Nanobody recognition of an SCP2 domain-containing protein

The site on this SCP2 domain-containing protein, from an Acidimicrobiaceae bacterium, posed a mixed chemical problem. Its largely helical surface set methionine, leucine and isoleucine side chains among glutamates, so a binder had to cover nonpolar groups without stranding negative charges away from water. All structures and outcomes here came from a predictive model, and real binding may differ.

Target sequence: MHSYRWYPPFLAGPGYRGWVSIYPFLSPSWIEQARAIHDEYKDRVDQPAESLRMNVTVTGAPFTDDLVLGHIDTTNGSVVPDDGHIDGPDVSVTLPYGLARQLLVEPLPENVMIAFMTGEIEVQGDITLMMSLQDLEASPEQQALAEEVVARLMAITE

Starting nanobody: QVQLQESGGGLVQAGGSLRLSCAASGSTSRIYVVGWYRQAPGKQRELVAVIGSLSTKYADSVKGRFTISRDNAKNTVYLQMDSLRPEDTAVYYCNAVAFKRKVEEYWGQGTQVTVSS

Structure prediction before any mutation:
């Protein structure tokens, strides 16, 4: 099943005009497009301060009856999720789909910490490493790039 | 470094009210989340309420009776406790979570709340 969203020319962001394909958040097609979007910025986006190999498990995704399994591995210079779990992660997290989608829209450190304190995010390992994906000391230019990436991701998210 | 000082505890009759304060000092600009926990004798410490910049969460046992709020100008978080019950008797602890490159937790020394029947 393939879905589309209309973007009028005067309201469309970079690279999006007219009918645009959209995908369920974290579906295999969504991940493929998210990686392509991030690849456009990889020469302009600063690398994370610390290396992180994190497994992610998402529960309750509407497009499958199974758990959604993914990982983030910054040792290859990428902060973008990829499919499946890897062996020997530094940290493993489990969270519900709705929370994962909210964190895409508003990736505020306090929302992550509140979810951890209330038990909505389950963490095996050092939560400090999970939080390292957020750069609170980012320059205004890096912050603007991050916001642009988020906007493009939202444009393709069902 | 952040130092947390609780105040406002004491003895109160059931049905009464108390307001706890948690005053933060030191390098407080990086505090993202402040929570109140409590520990009754023989029980594990439990989360009571938590506040971020725009959101709050409460334990089910205190919803509708307790209100957490923040005064950023004073670096102080409050827990207004209304309709108190004997089962609210506990030591209440303030917890602040700061994040820059590491998650750092800070705890107050605790303040006793005793609710008599």
């Amino acid at each position: 099943m393939h879905s589309y969203r209309w973007y009028p020319p005067f309201l469309a962001g970079p690279g999006y005009r007219g009918w645009v394909s959209i995908y369920p958040f974290l579906s295999p097609s969504w991940i493929e497009q998210a990686r392509a979007i991030h690849d456009e910025y990889k020469d302009r986006v600063d690398q994370p301060a610390e290396s992180l190999r994190m497994n992610v498990t998402v529960t309750g995704a509407p497009f499958t009856d199974d758990l959604v399994l993914g990982h983030i591995d910054t040792t290859n210079g990428s902060v973008v999720p990829d499919d499946g779990h890897i062996d020997g992660p530094d940290v493993s997290v489990t969270l519900p789909y709705g929370l994962a989608r909210q964190l895409l829209v508003e990736p505020l450190p306090e929302n992550v910490m509140i979810a951890f304190m209330t038990g909505e995010i389950e963490v095996q390992g050092d939560i400090t490493l999970m939080m390292s994906l957020q750069d609170l000391e980012a320059s205004p230019e890096q912050q603007a790039l991050a916001e642009e990436v988020v906007a493009r991701l939202m444009a393709i998210t069902e | 470094q952040v130092q947390l000082q609780e105040s406002g505890g004491g003895l109160v009759q059931a049905g009464g009210s108390l307001r706890l304060s948690c005053a933060a000092s030191g390098s407080t600009s990086r505090i993202y989340v402040v929570g109140w926990y409590r520990q009754a004798p023989g029980k594990q410490r439990e989360l009571v309420a938590v506040i971020g910049s725009l959101s709050t969460k409460y334990a089910d046992s205190v919803k509708g009776r307790f209100t957490i709020s923040r005064d950023n100008a004073k670096n102080t978080v409050y827990l207004q406790m209304d309709s108190l019950r004997p089962e609210d008797t506990a030591v209440y602890y303030c917890n602040a979570v700061a994040f820059k490159r590491k998650v750092e937790e800070y705890w107050g020394q605790g303040t006793q709340v005793t609710v008599s029947s």

Residues are numbered sequentially along each chain, without antibody-specific numbering. Every mutation was made in the binder's current best version, called the working design.

1. With S53I in CDR2 and R101N and V103F in CDR3, predicted affinity was essentially unchanged. I53 lost serine's side-chain hydrogen bond to target E110 but kept the backbone one. F103 traded target M113 for F116 and closer contact with T128, while position 101 stayed peripheral. The mutations were not kept.

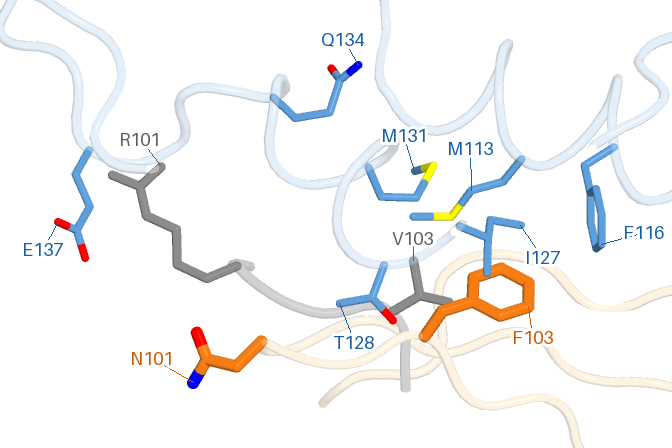
V103F and R101N near target M113, F116, I127 and T128, with old side chains gray, new ones orange and target residues blue. Here and below, any dashes link polar atoms that lie close in one sampled model; only those that persist from model to model count as bonds in the text.

2. R30G in CDR1, with K100T and K102R in CDR3, scored level with the working design and was set aside. T100 gave up a salt bridge to target E137, suggesting that this ion pair was dispensable. R102 lay against target T128 as lysine had, and position 30 had no stable contact in either form.

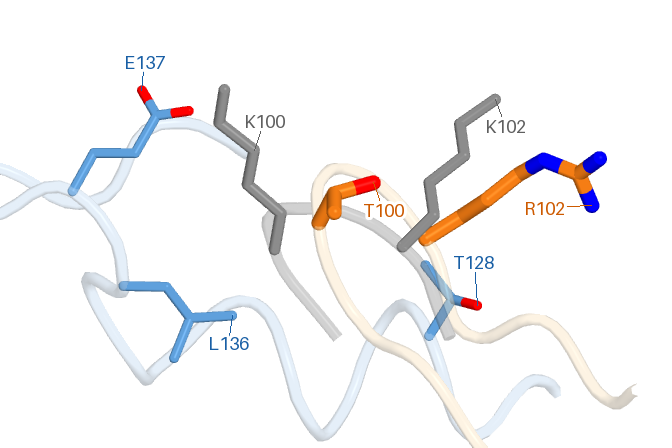
K100T and K102R beside target T128, L136 and E137.

3. S53A, F99Y and R101E came out about even in the prediction and were not adopted. Y99 preserved the ring's contacts with target M131 and L136, and E101 only grazed target T128. A53 lost the side-chain hydrogen bond to target E110, but binder S55 gained hydrogen bonds to that glutamate, perhaps compensating.

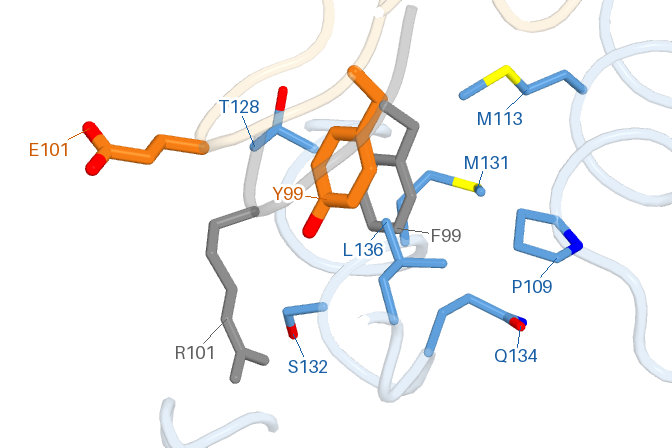
F99Y and R101E with target T128, M131 and L136.

4. The pair F99Y and R101Y was expected to give a weaker binder. The model could not place the variant reliably, leaving its contacts unknown. Because Y99 had been tolerated in trial 3, suspicion fell on the aromatic ring at 101, though the accompanying mutations differed.

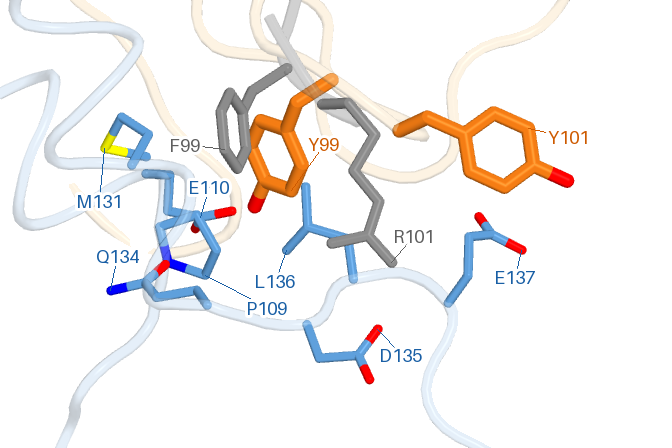
F99Y and R101Y near target M131, L136 and E137.

5. S53R, K100F and R101W scored below the working design, again without a trustworthy binding geometry. They removed the serine that hydrogen-bonded to target E110 and the lysine paired with target E137, and put another ring at 101. No single mutation could be blamed.

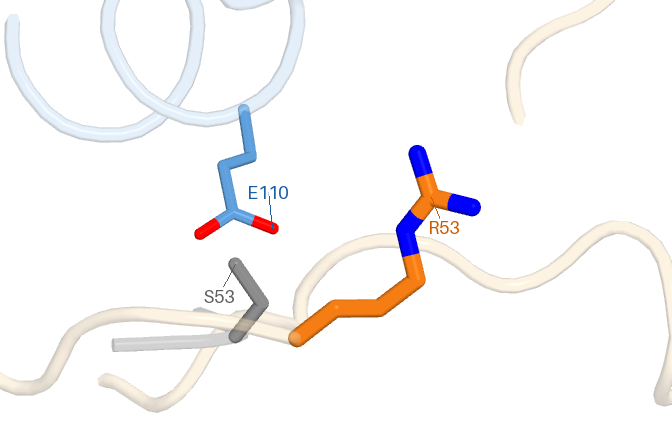
S53R beside target E110.

6. Y32E in CDR1 with G52L in CDR2 made predicted affinity far lower, and the binder's placement became uncertain. Y32 had rested against target E110 and L136, so a glutamate there may have met charge repulsion. G52 had lain just beside target E110 and I114, where leucine may not have fitted.

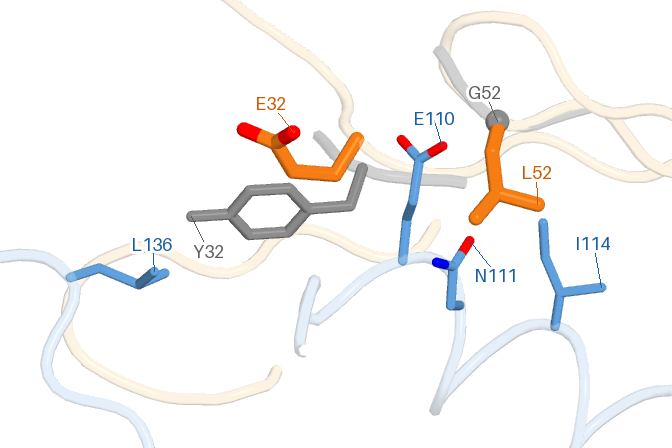
Y32E and G52L, overlaid on the earlier design's pose, with target E110, I114 and L136.

7. G52S and K57R, both in CDR2, came out behind in the prediction, with no dependable pose. K57 had laid its chain along target I114 and T118 and formed a salt bridge with E120. Arginine preserved the charge, so its broader tip, or the loss of glycine's compactness and backbone freedom, may have been responsible.

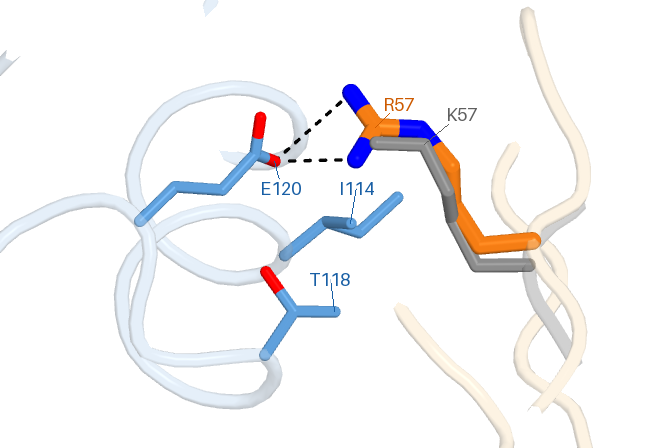
K57R with target I114, T118 and E120.

8. G52N with V103D was expected to be a much weaker binder. No reliable complex emerged. V103 had nestled against target M113 and I127, nonpolar neighbors that would poorly repay the cost of stripping water from aspartate. The loss of G52 may also have contributed.

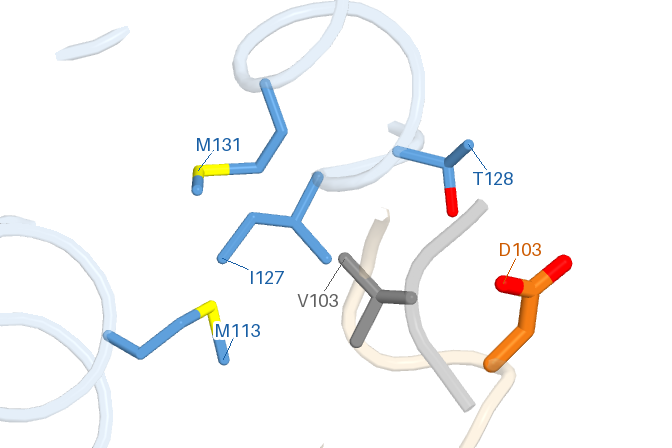
V103D, overlaid on the earlier design's pose, among target M113, I127, T128 and M131.

9. R30K and V103M left predicted affinity about the same and were dropped. K30, like arginine, found no lasting partner. M103 kept the backbone hydrogen bond to target T128 while exchanging M113 and I127 for P109, M131 and L136. This patch apparently accepted several nonpolar shapes.

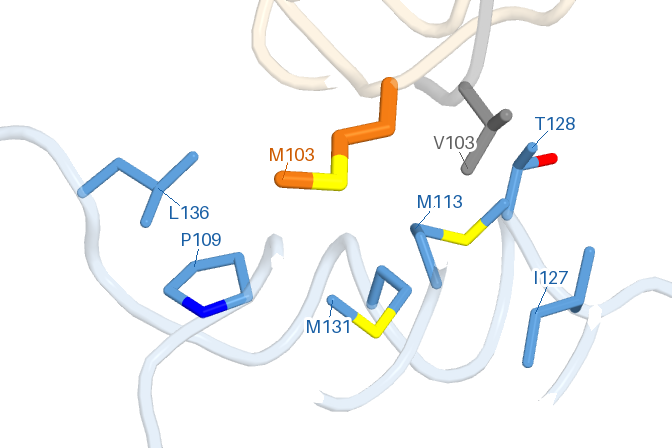
V103M with target P109, M113, M131 and L136.

10. For R30S and V33T in CDR1, predicted affinity was lower and the pose unresolved. R30 had made no persistent contact, whereas V33 had fitted against target E110, I114 and M117. The likelier cause was threonine, which matches valine's shape but would bring a hydroxyl into largely nonpolar surroundings.

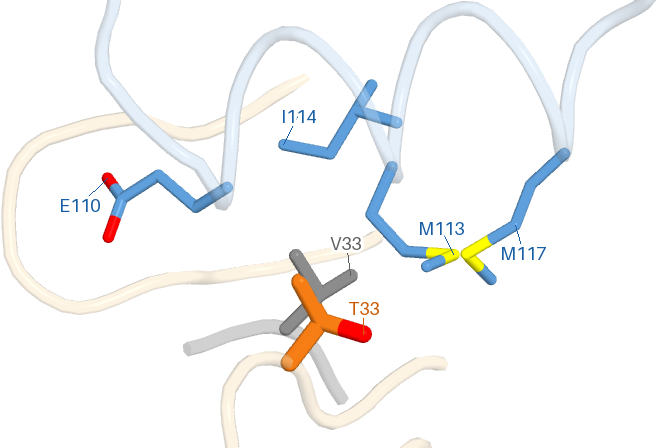
V33T beside target E110, I114 and M117.

11. G52P and K57Y scored far below the working design and gave no credible pose. Proline would constrain the CDR2 backbone, and tyrosine could not replace lysine's salt bridge to target E120. Every replacement of G52 had accompanied a loss, though never as a lone mutation.

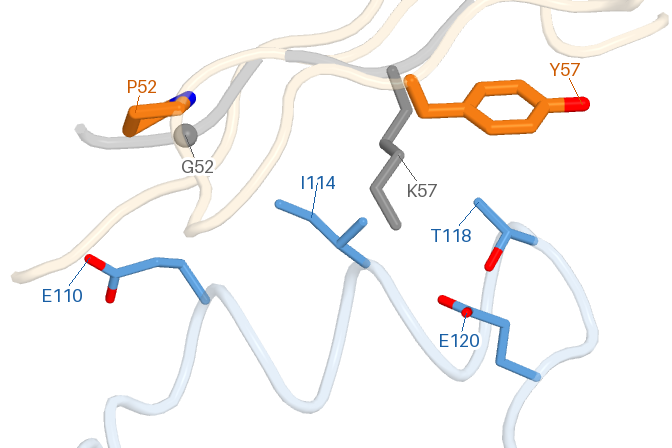
G52P and K57Y with target E110, I114 and E120.

12. R30Y and Y32R came out ahead in the prediction and entered the working design. Y30 made no steady contact, and R32 only brushed target E110. Binder F99 shifted from target L136 toward P109, E110 and M113, while binder V103 lost target M113 and its backbone hydrogen bond to T128. Positive charge near the glutamate or the CDR3 rearrangement may have helped, but the contacts did not settle this.

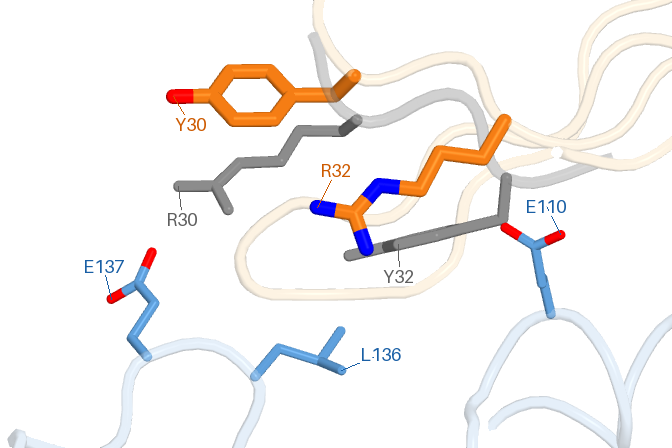
R30Y and Y32R near target E110, L136 and E137.

13. With S53R and S55W, predicted affinity was higher, and both were carried forward. R53 replaced hydrogen bonds to target E110 with a salt bridge and lay along L108. S55 had scarcely reached target I114, whereas W55 spread over target L99, Q102, L103, N111 and I114 and hydrogen-bonded to E106. An indole suited this mixed surface, offering a broad nonpolar face and an NH donor. Binder L54 also engaged target E106 and L108. Since S53R had appeared in the losing trial 5, tryptophan was the likelier driver, although it was never tested alone.

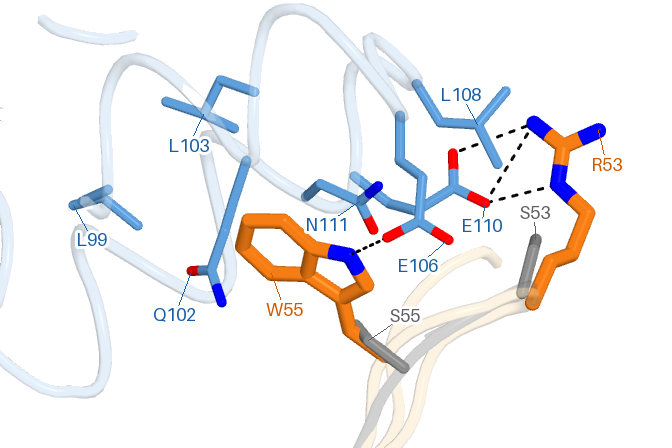
S53R and S55W, with the old binder overlaid on the new pose, among target L99, L103, E106, L108 and E110.

14. R53H, L54I and K57H fell far behind in the prediction, and the model found no convincing arrangement. Histidine, shorter and mostly neutral, would hardly sustain the salt bridges to target E110 and E120. Isoleucine's branching may also have disturbed leucine's fit against target E106 and L108.

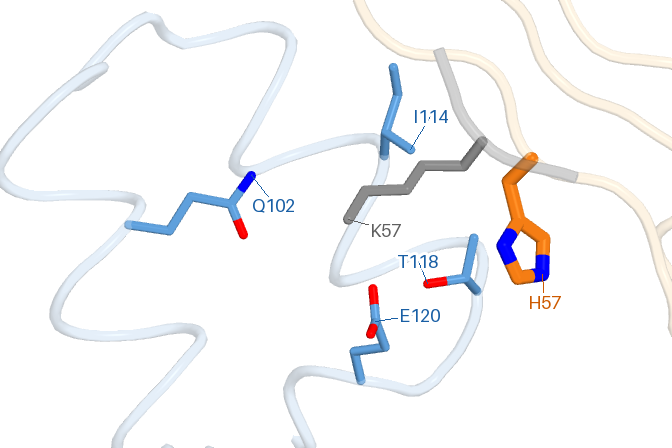
K57H near target I114, T118 and E120.

15. Y30R, K100T and V103I gave what was expected to be a stronger binder, which became the working design. I103 kept target M131 and exchanged T128 for M113, plausibly a better nonpolar match. The restored R30 lay loosely near target L136 and E137, as did T100 and the lysine before it. Binder V33 gained contact with target M113, and binder R101 formed a backbone hydrogen bond to target E137. Credit could not be assigned to one mutation.

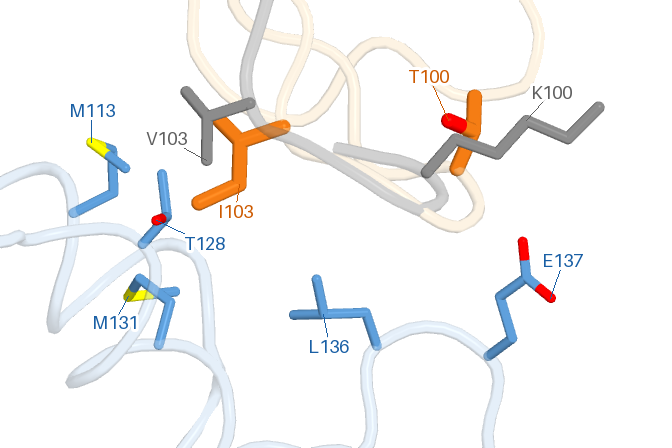
K100T and V103I with target M113, M131, L136 and E137.

16. R53V, F99M and R101Y scored below the working design and were discarded. V53 still touched target L108 and E110 but could not form a salt bridge. M99 lost target M131, and Y101 lost the backbone hydrogen bond to target E137. A new salt bridge from binder R32 to target E110 apparently did not offset these losses.

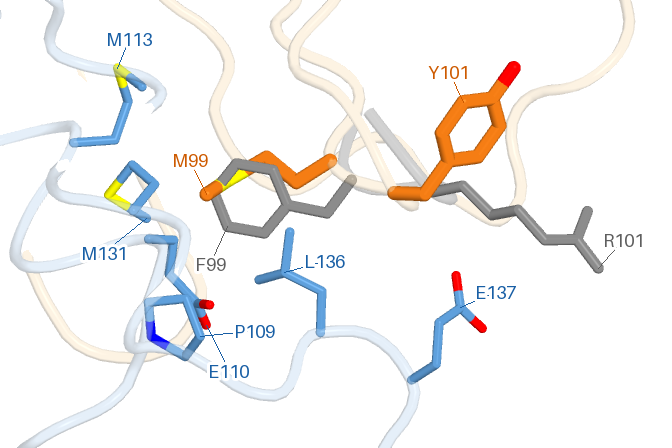
F99M and R101Y with target E110, M113, M131 and E137.

The best design was that of trial 15, carrying Y32R, S53R, S55W, K100T and V103I. It scored far above the starting nanobody, and its predicted interface was of moderate confidence.

Final nanobody: QVQLQESGGGLVQAGGSLRLSCAASGSTSRIRVVGWYRQAPGKQRELVAVIGRLWTKYADSVKGRFTISRDNAKNTVYLQMDSLRPEDTAVYYCNAVAFTRKIEEYWGQGTQVTVSS

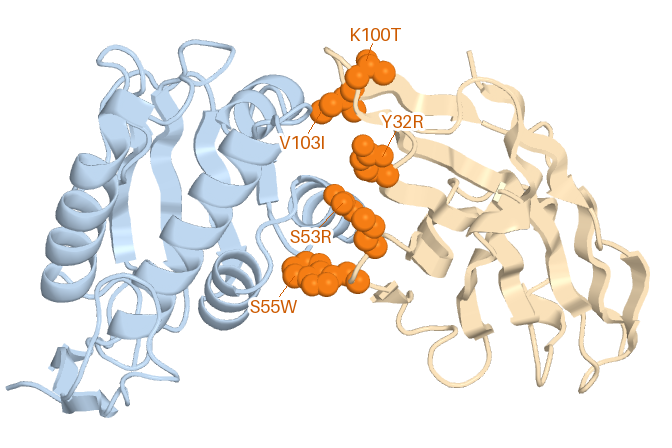
The final complex, with the target pale blue, the binder pale orange and side chains that differ from the start as orange spheres.

Overall, the predictions favored a nonpolar center with positive charges near the target's glutamates. Binder V33 and V50, with framework Y37 and L47, covered the target helix around I114 and M117. An aromatic ring at binder position 99 and a nonpolar side chain at 103, isoleucine in the best design, met target M113 and M131. In CDR2, the favored combination placed tryptophan at 55 against target L99 and L103, leucine at 54 beside target L108, arginine at 53 against target E110, and lysine at 57 against target E120. Arginine was also favored at binder position 32, while positions 30 and 100 appeared permissive.

With the caution that mutations were always tested in groups, the predictions argued against replacing binder G52 or K57, placing acids at 32 or 103, adding a hydroxyl at 33, or introducing an aromatic ring at 101.